# Reading a nanobody interface with a BrnT family toxin

A valine on a β-strand, followed directly by two acidic residues, marks the site on this target, a bacterial BrnT family toxin. The binder is a nanobody. All structures and outcomes here are computer predictions that no experiment has tested.

Target sequence: MSAEFDPKKDAANIKKHGVSLAEGDGVLNDPLALTVEDVAAEGEQRFVTIGMNTFGSLMVVIHTPRGRGSRVISARKADPTEKRDYEKNV

Starting nanobody: QWQLVESGGGLVQAGGSLRLSCTASGFALSNFDNGWYRQTAGNEREWVAFILRNSIKLYADSVKGRFTISRDNAKNTVYLQMNSLKPEDTAVYYCAAIYMGPSMASWGQGTPVTVSS

Co-folded model of the target and the binder:
Amino acid sequence: MSAEFDPKKDAANIKKHGVSLAEGDGVLNDPLALTVEDVAAEGEQRFVTIGMNTFGSLMVVIHTPRGRGSRVISARKADPTEKRDYEKNV
Amino acid sequence: QWQLVESGGGLVQAGGSLRLSCTASGFALSNFDNGWYRQTAGNEREWVAFILRNSIKLYADSVKGRFTISRDNAKNTVYLQMNSLKPEDTAVYYCAAIYMGPSMASWGQGTPVTVSS
């Protein structure tokens, strides 16, 4: 699966979180990733995924469907609490 | 009849804490992903925290490190512990049981939270 993203949102994400939205592709391809739908999103579907990027960091990625792939809207590293809970349950 | 009932909201000063509860009747919460959402006037509901069926927890960026979601399956209840509250956290908080189908959920009636300066 190949993820796409808005360059303006990518710049904002780097400023805010220190990571590029491009890292979302690795997370969305993690076979152990877990996804929940944001059921309040209006217009188009929005999903929140927790999984590992290609560098072994646990990430939380917000994304929306685009054709056969996805558009990454936001990406950040999981915080220590999220990481501990993930490691206990996966 | 499937119902979700939120409780625990109220007025609290900035820096304070509240614990919200959401109890389900008619179905087992553990069979669904569960979430807390919040809504301010004139805005869409925004997700705050999720707890998945396998107990994985996720937090919105604005609340990570301050809020904790948990679930007690024996009481059929999901909780949101809110610490270090800010005026920006003022909203009506809703609990949801999230179905398999797209954009489908059962919602509670909401519990108002007001955080004063």

Numbering is sequential along each chain and follows no antibody scheme. Substitutions are always in the binder. Each mutant is compared with the reference, the best design so far, which changes only when a mutant surpasses it.

## F50I

Problem: What happens when F50I puts isoleucine in place of a CDR2 phenylalanine?

Solution: The mutant is inferior by the score. Binder F50 rests against the target's strand residues V36 and V48, whereas the mutant cannot be placed reliably. The broad ring probably covers these valines better than a smaller, branched chain.

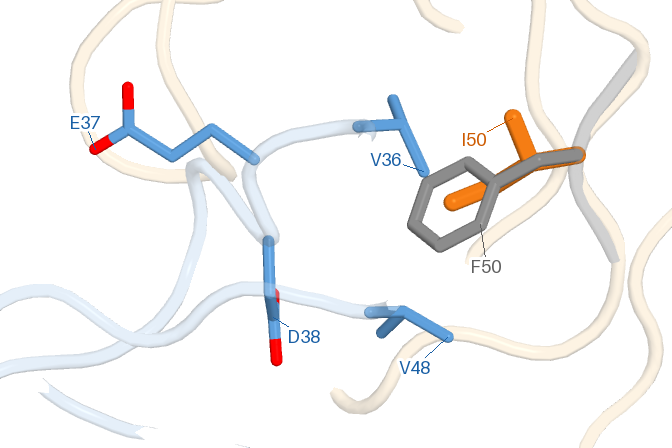
F50I overlaid on the reference pose, with the old side chain gray, the new one orange and target residues, including V36 and V48, blue. In every panel, a dashed line is a polar contact in that particular model; the discussion ignores those that don't recur across predictions.

## I56V/K57R

Problem: How do two conservative CDR2 substitutions, I56V/K57R, fare together?

Solution: Far superior by the score, this mutant becomes the reference. V56 keeps the isoleucine's contact with target L34 but gives up Y86 and N89. Where K57 simply lies against target D85, R57 forms a salt bridge and a backbone hydrogen bond. Binder E44 also gains a salt bridge with target R46, and binder L52 reaches target L34. The new polar contacts may explain the gain, but neither substitution is tested alone.

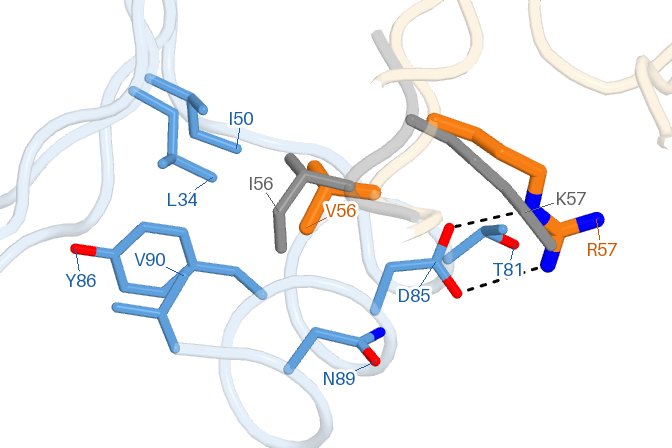
I56V/K57R beside target L34, D85, Y86 and N89.

## F32Y/L52A

Problem: What follows from F32Y/L52A, in CDR1 and CDR2 respectively?

Solution: By the score, the pair is far inferior. No dependable complex emerges. In the reference, binder F32 has no lasting target contact, while L52 covers target L34 and V36. Losing that hydrophobic cover is the likelier cause, although F32Y may contribute.

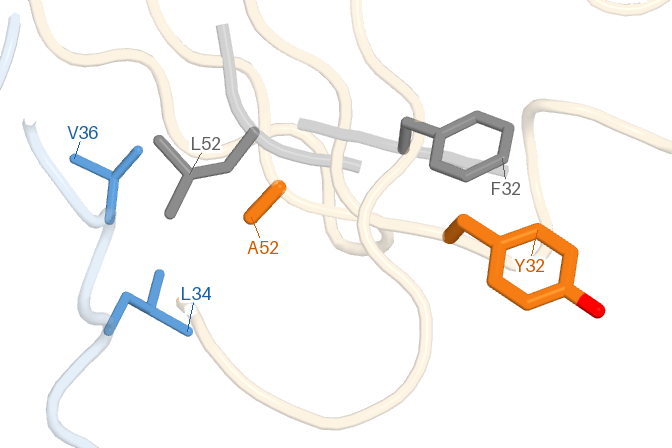
F32Y/L52A with target L34 and V36.

## R57L/L58N

Problem: How does CDR2 respond to R57L/L58N?

Solution: The result is far inferior by the score, and its position on the target is uncertain. It removes both the charge that pairs with target D85 and the leucine that meets target I50. Either loss could be responsible.

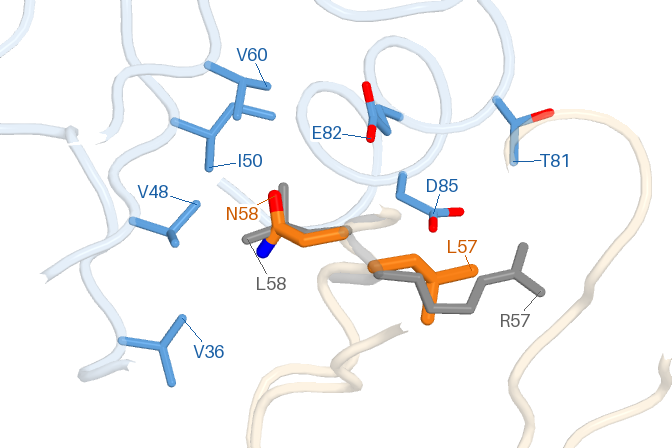
R57L/L58N overlaid on the reference pose near target I50, V60 and D85.

## M104K

Problem: What does M104K do by adding a positive charge to CDR3?

Solution: It is superior by the score and is carried forward. Methionine only grazes target V39, whereas lysine lies along target E37 and V39 and forms a salt bridge with E37. Binder I98 also reaches target V36. These gains apparently outweigh the loss of binder S103's hydrogen bonds to target E37 and binder K64's contact with target D79.

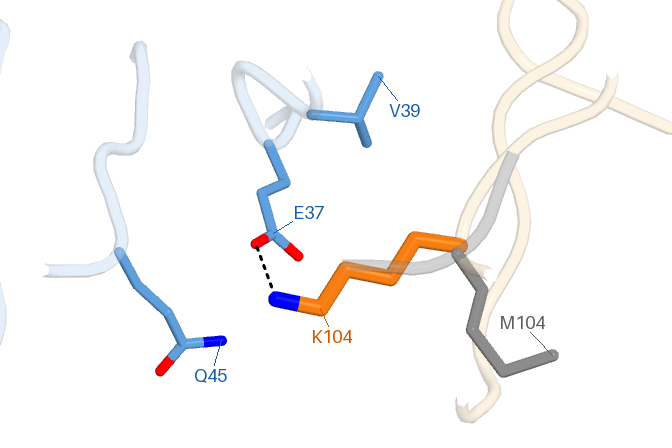
M104K beside target E37, V39 and Q45.

## V56Y/A105L

Problem: What comes of enlarging side chains in CDR2 and CDR3 with V56Y/A105L?

Solution: This mutant is far inferior by the score. Y56 keeps target L34 and D85, adds Y86 and N89, and hydrogen bonds to the Y86 backbone. However, L105 loses the alanine's contact with target V39, the nanobody shifts, and binder Y37 loses its hydrogen bond to target D38. Extra bulk at either position may disturb the wider fit.

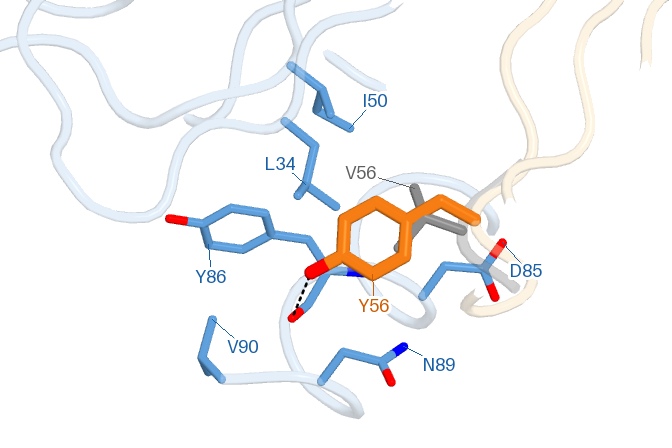
V56Y among target L34, D85, Y86 and N89.

## K104Y

Problem: How does an aromatic ring compare with the CDR3 lysine in K104Y?

Solution: Tyrosine is inferior by the score. It loses the salt bridge to target E37 and only brushes V39. Binder W47 and L58 also lose touch with target D38 and V60, respectively. Bulk seems a poor substitute for charge here.

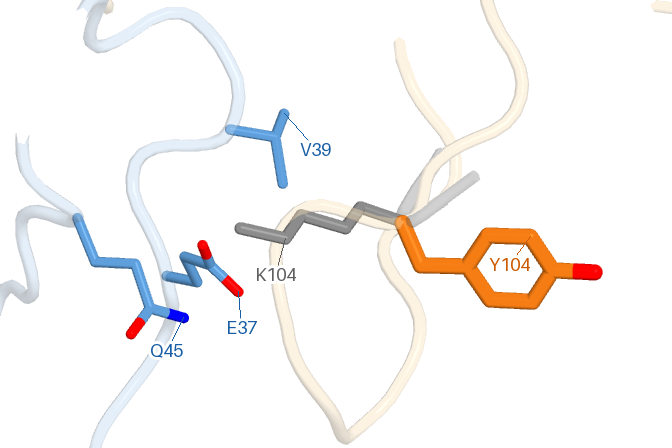
K104Y with target E37, V39 and Q45.

## K104N

Problem: What about K104N, a small polar residue at the same position?

Solution: Asparagine, too, is inferior by the score. Short and neutral, it makes no contact with target E37 and hardly any with V39, which suggests that lysine's reach and charge matter more than polarity alone.

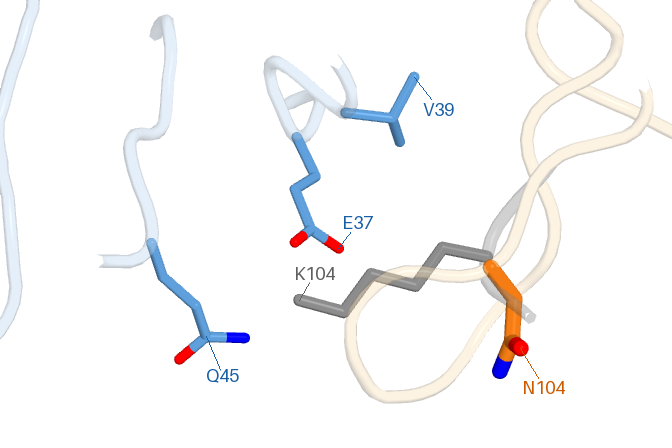
K104N near target E37, V39 and Q45.

## D33N/K104M

Problem: What results when D33N/K104M removes a charge from each of CDR1 and CDR3?

Solution: The combination is far inferior by the score. N33 meets target V36 as the aspartate does. M104 gives up the salt bridge to target E37, although binder S103 regains a hydrogen bond there. The missing lysine probably matters, but the contacts do not explain why the drop is so large.

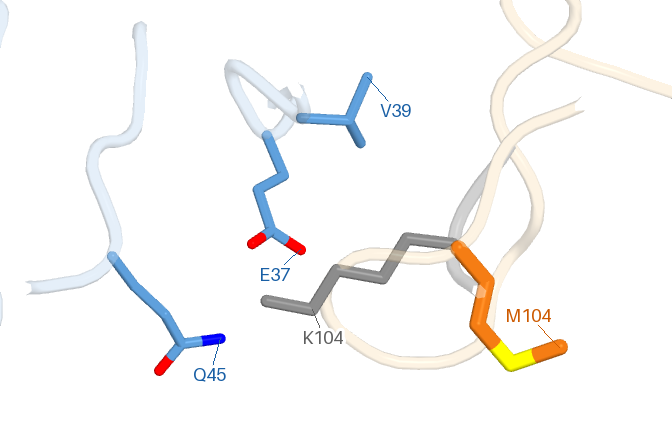
K104M beside target E37, V39 and Q45.

## S55G

Problem: Does removing a CDR2 side chain through S55G matter?

Solution: The score is essentially unchanged, so the reference keeps serine. Both residues merely skim target D85 and N89, which fits a position at the rim of the interface.

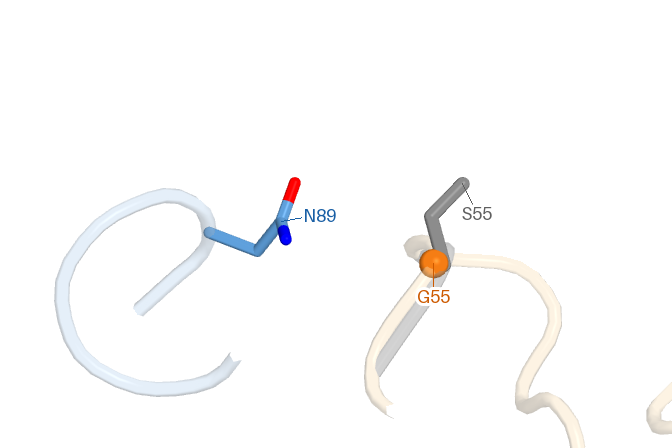
S55G next to target N89.

## I98R

Problem: What is the effect of I98R, another positive charge in CDR3?

Solution: Arginine proves far inferior by the score. Binder I98 sits against target V36 and V39, and the mutant has no reliable placement. Despite the acidic residues nearby, this position faces hydrophobic surface, where burying a charge is probably costly.

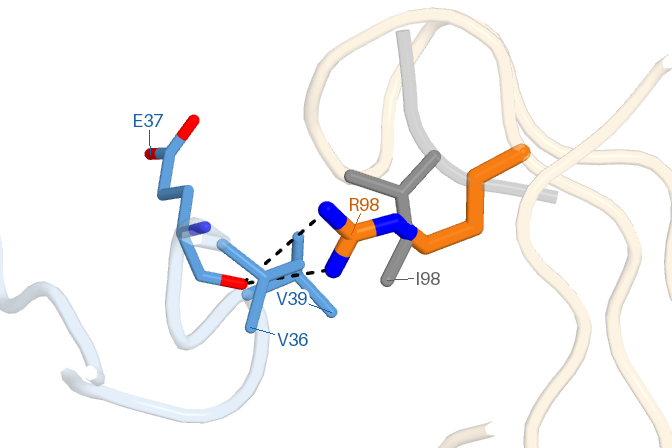
I98R with target V36, E37 and V39.

## L58N

Problem: How does L58N fare alone in CDR2?

Solution: It is far inferior by the score even with binder R57 intact. Leucine nestles against target I50 and V60, while asparagine yields no trustworthy complex. A polar amide likely suits that patch poorly, and could be enough to explain the R57L/L58N result.

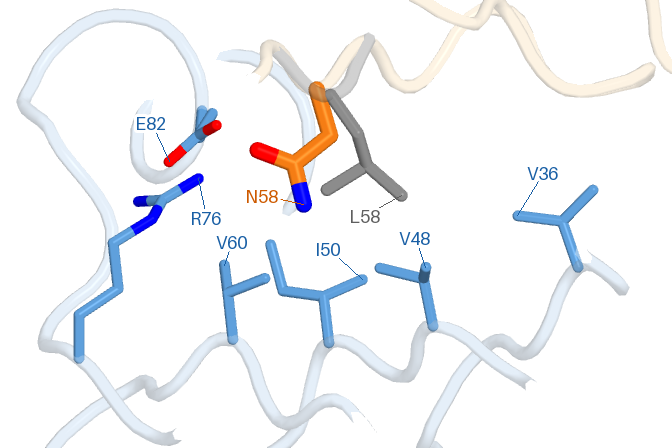
L58N overlaid on the reference pose near target V48, I50 and V60.

## Y59K

Problem: What changes when Y59K trades a CDR2 ring for lysine?

Solution: The mutant is superior by the score and becomes the reference. With either residue, the binder's backbone hydrogen bonds to target R76 and E82. Lysine adds a salt bridge with target D79, the probable source of the gain.

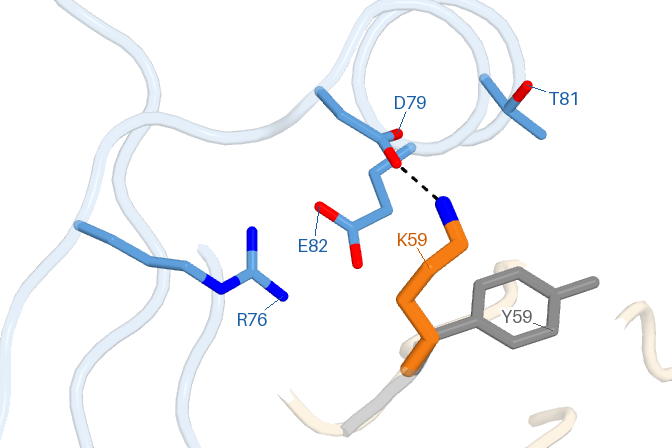
Y59K among target R76, D79 and E82.

## D33N

Problem: What does D33N do by itself in CDR1?

Solution: It is about level with the reference by the score and is not kept. Both residues touch target V36, so the charge appears dispensable. This points toward K104M in the earlier pair, though the reference has since changed.

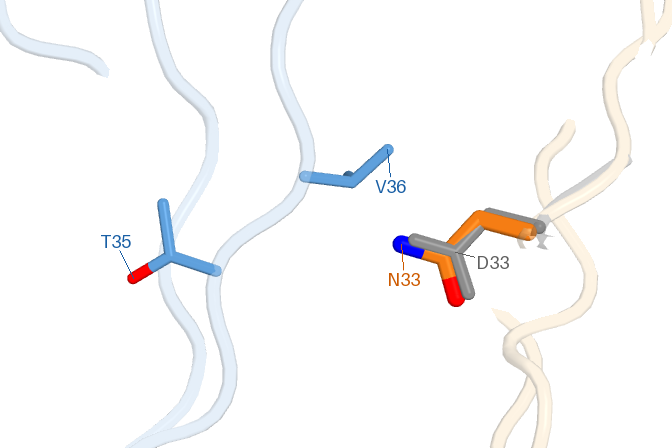
D33N beside target T35 and V36.

## D33P/V56A

Problem: How do a CDR1 proline and a CDR2 alanine perform in D33P/V56A?

Solution: Together they are far inferior by the score. P33 still meets target V36, but A56 scarcely reaches the valine's partners, target L34 and D85. New contacts from binder N54 to target N89 and binder D61 to target H17 do not compensate. Lost packing, a loop constrained by proline, or both may be at fault.

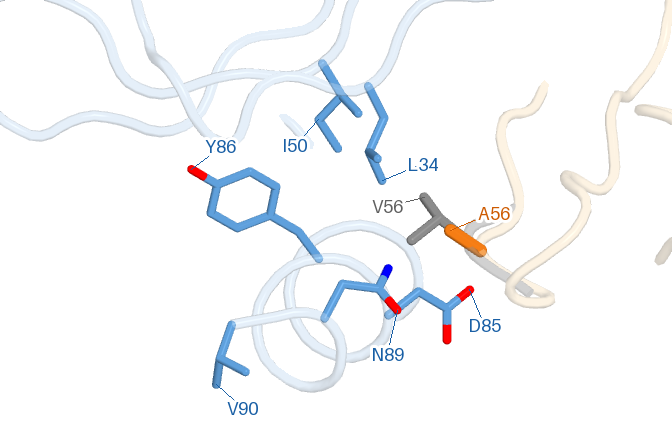
V56A with target L34, D85 and N89.

## D33E/N54Y

Problem: What happens with larger CDR1 and CDR2 side chains in D33E/N54Y?

Solution: The score hardly moves, and the reference stands. E33 retains target V36. Y54 lies against target L34, N89 and V90, which asparagine only grazes, and adds a backbone hydrogen bond to N89. The contacts do not explain why this larger footprint brings no gain.

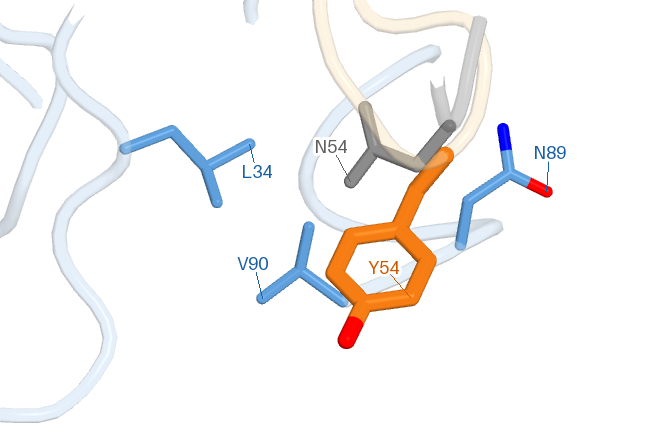
N54Y near target L34, N89 and V90.

## L58W

Problem: How does a larger hydrophobic residue in CDR2, L58W, compare?

Solution: By the score, tryptophan is far inferior. Leucine fits against target I50, but the mutant finds no convincing position. The indole is probably too big, so with L58N this suggests that both size and hydrophobicity count.

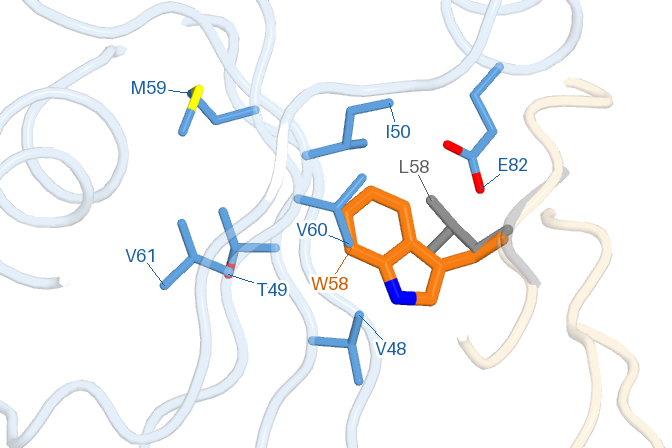
L58W overlaid on the reference pose among target V48, I50 and V60.

## R57A/K59N

Problem: What follows when R57A/K59N makes two CDR2 positions neutral?

Solution: The mutant comes out far inferior by the score. A57 loses the salt bridge and backbone hydrogen bond to target D85. N59 keeps its backbone bonds to target R76 and E82 but has no salt bridge with D79. Binder E44 also loses its pairing with target R46. Charge pairing seems important, though each substitution's share is unknown.

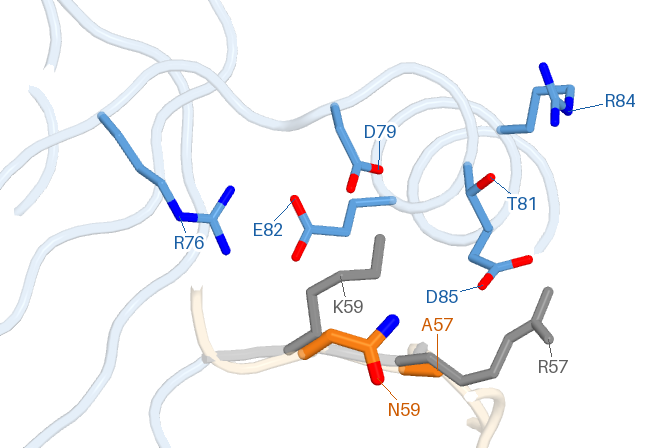
R57A/K59N with target R76, D79, E82 and D85.

## F50H

Problem: What does F50H do by exchanging one CDR2 ring for another?

Solution: Histidine is inferior by the score. It keeps target V36 but loses V48. Nearby contacts rearrange: binder Y37 hydrogen bonds to the backbone of target E37 instead of to D38, and binder K104 and W107 leave target V39 and A40, respectively. As with F50I, a smaller residue seems unable to replace the phenyl ring.

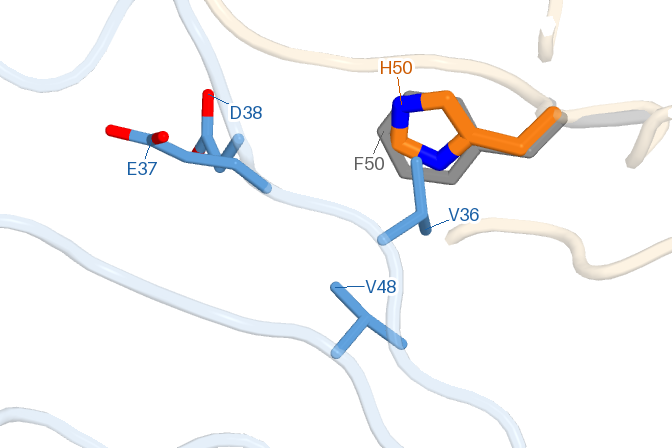
F50H beside target V36, D38 and V48.

## The final design

The best design carries I56V/K57R/Y59K/M104K. It is far superior to the start by the score, and its interface is predicted with confidence.

Final nanobody: QWQLVESGGGLVQAGGSLRLSCTASGFALSNFDNGWYRQTAGNEREWVAFILRNSVRLKADSVKGRFTISRDNAKNTVYLQMNSLKPEDTAVYYCAAIYMGPSKASWGQGTPVTVSS

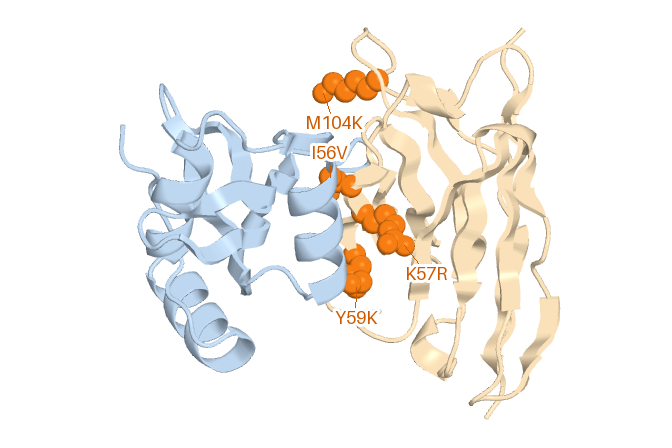
The final complex, with the target pale blue, the binder pale orange and side chains that differ from the start as orange spheres.

## What this target wants from a binder

The predictions favor a hydrophobic center matched closely to the target's strands. Binder F50 offers a nonpolar ring to target V36 and V48, binder L58 a medium aliphatic chain to target I50, and binder I98 a branched one to target V36 and V39. Binder L52, V56 and A105 extend this surface, though they are varied only in paired substitutions.

Around that center, the predictions favor long, positive side chains facing acidic ones: binder R57, K59 and K104 pair with target D85, D79 and E37, respectively. The binder's framework residues Y37, E44, W47, D61 and W107 also contribute modelled contacts, but their preferences are untested. Binder positions 33, 54 and 55 tolerate some change without benefit.

The changes to avoid, by these predictions, are polar or charged residues in the hydrophobic center, smaller residues at binder position 50, a bulky ring at 58, and loss of the surrounding positive charges. Added contact at the rim does not by itself improve a design.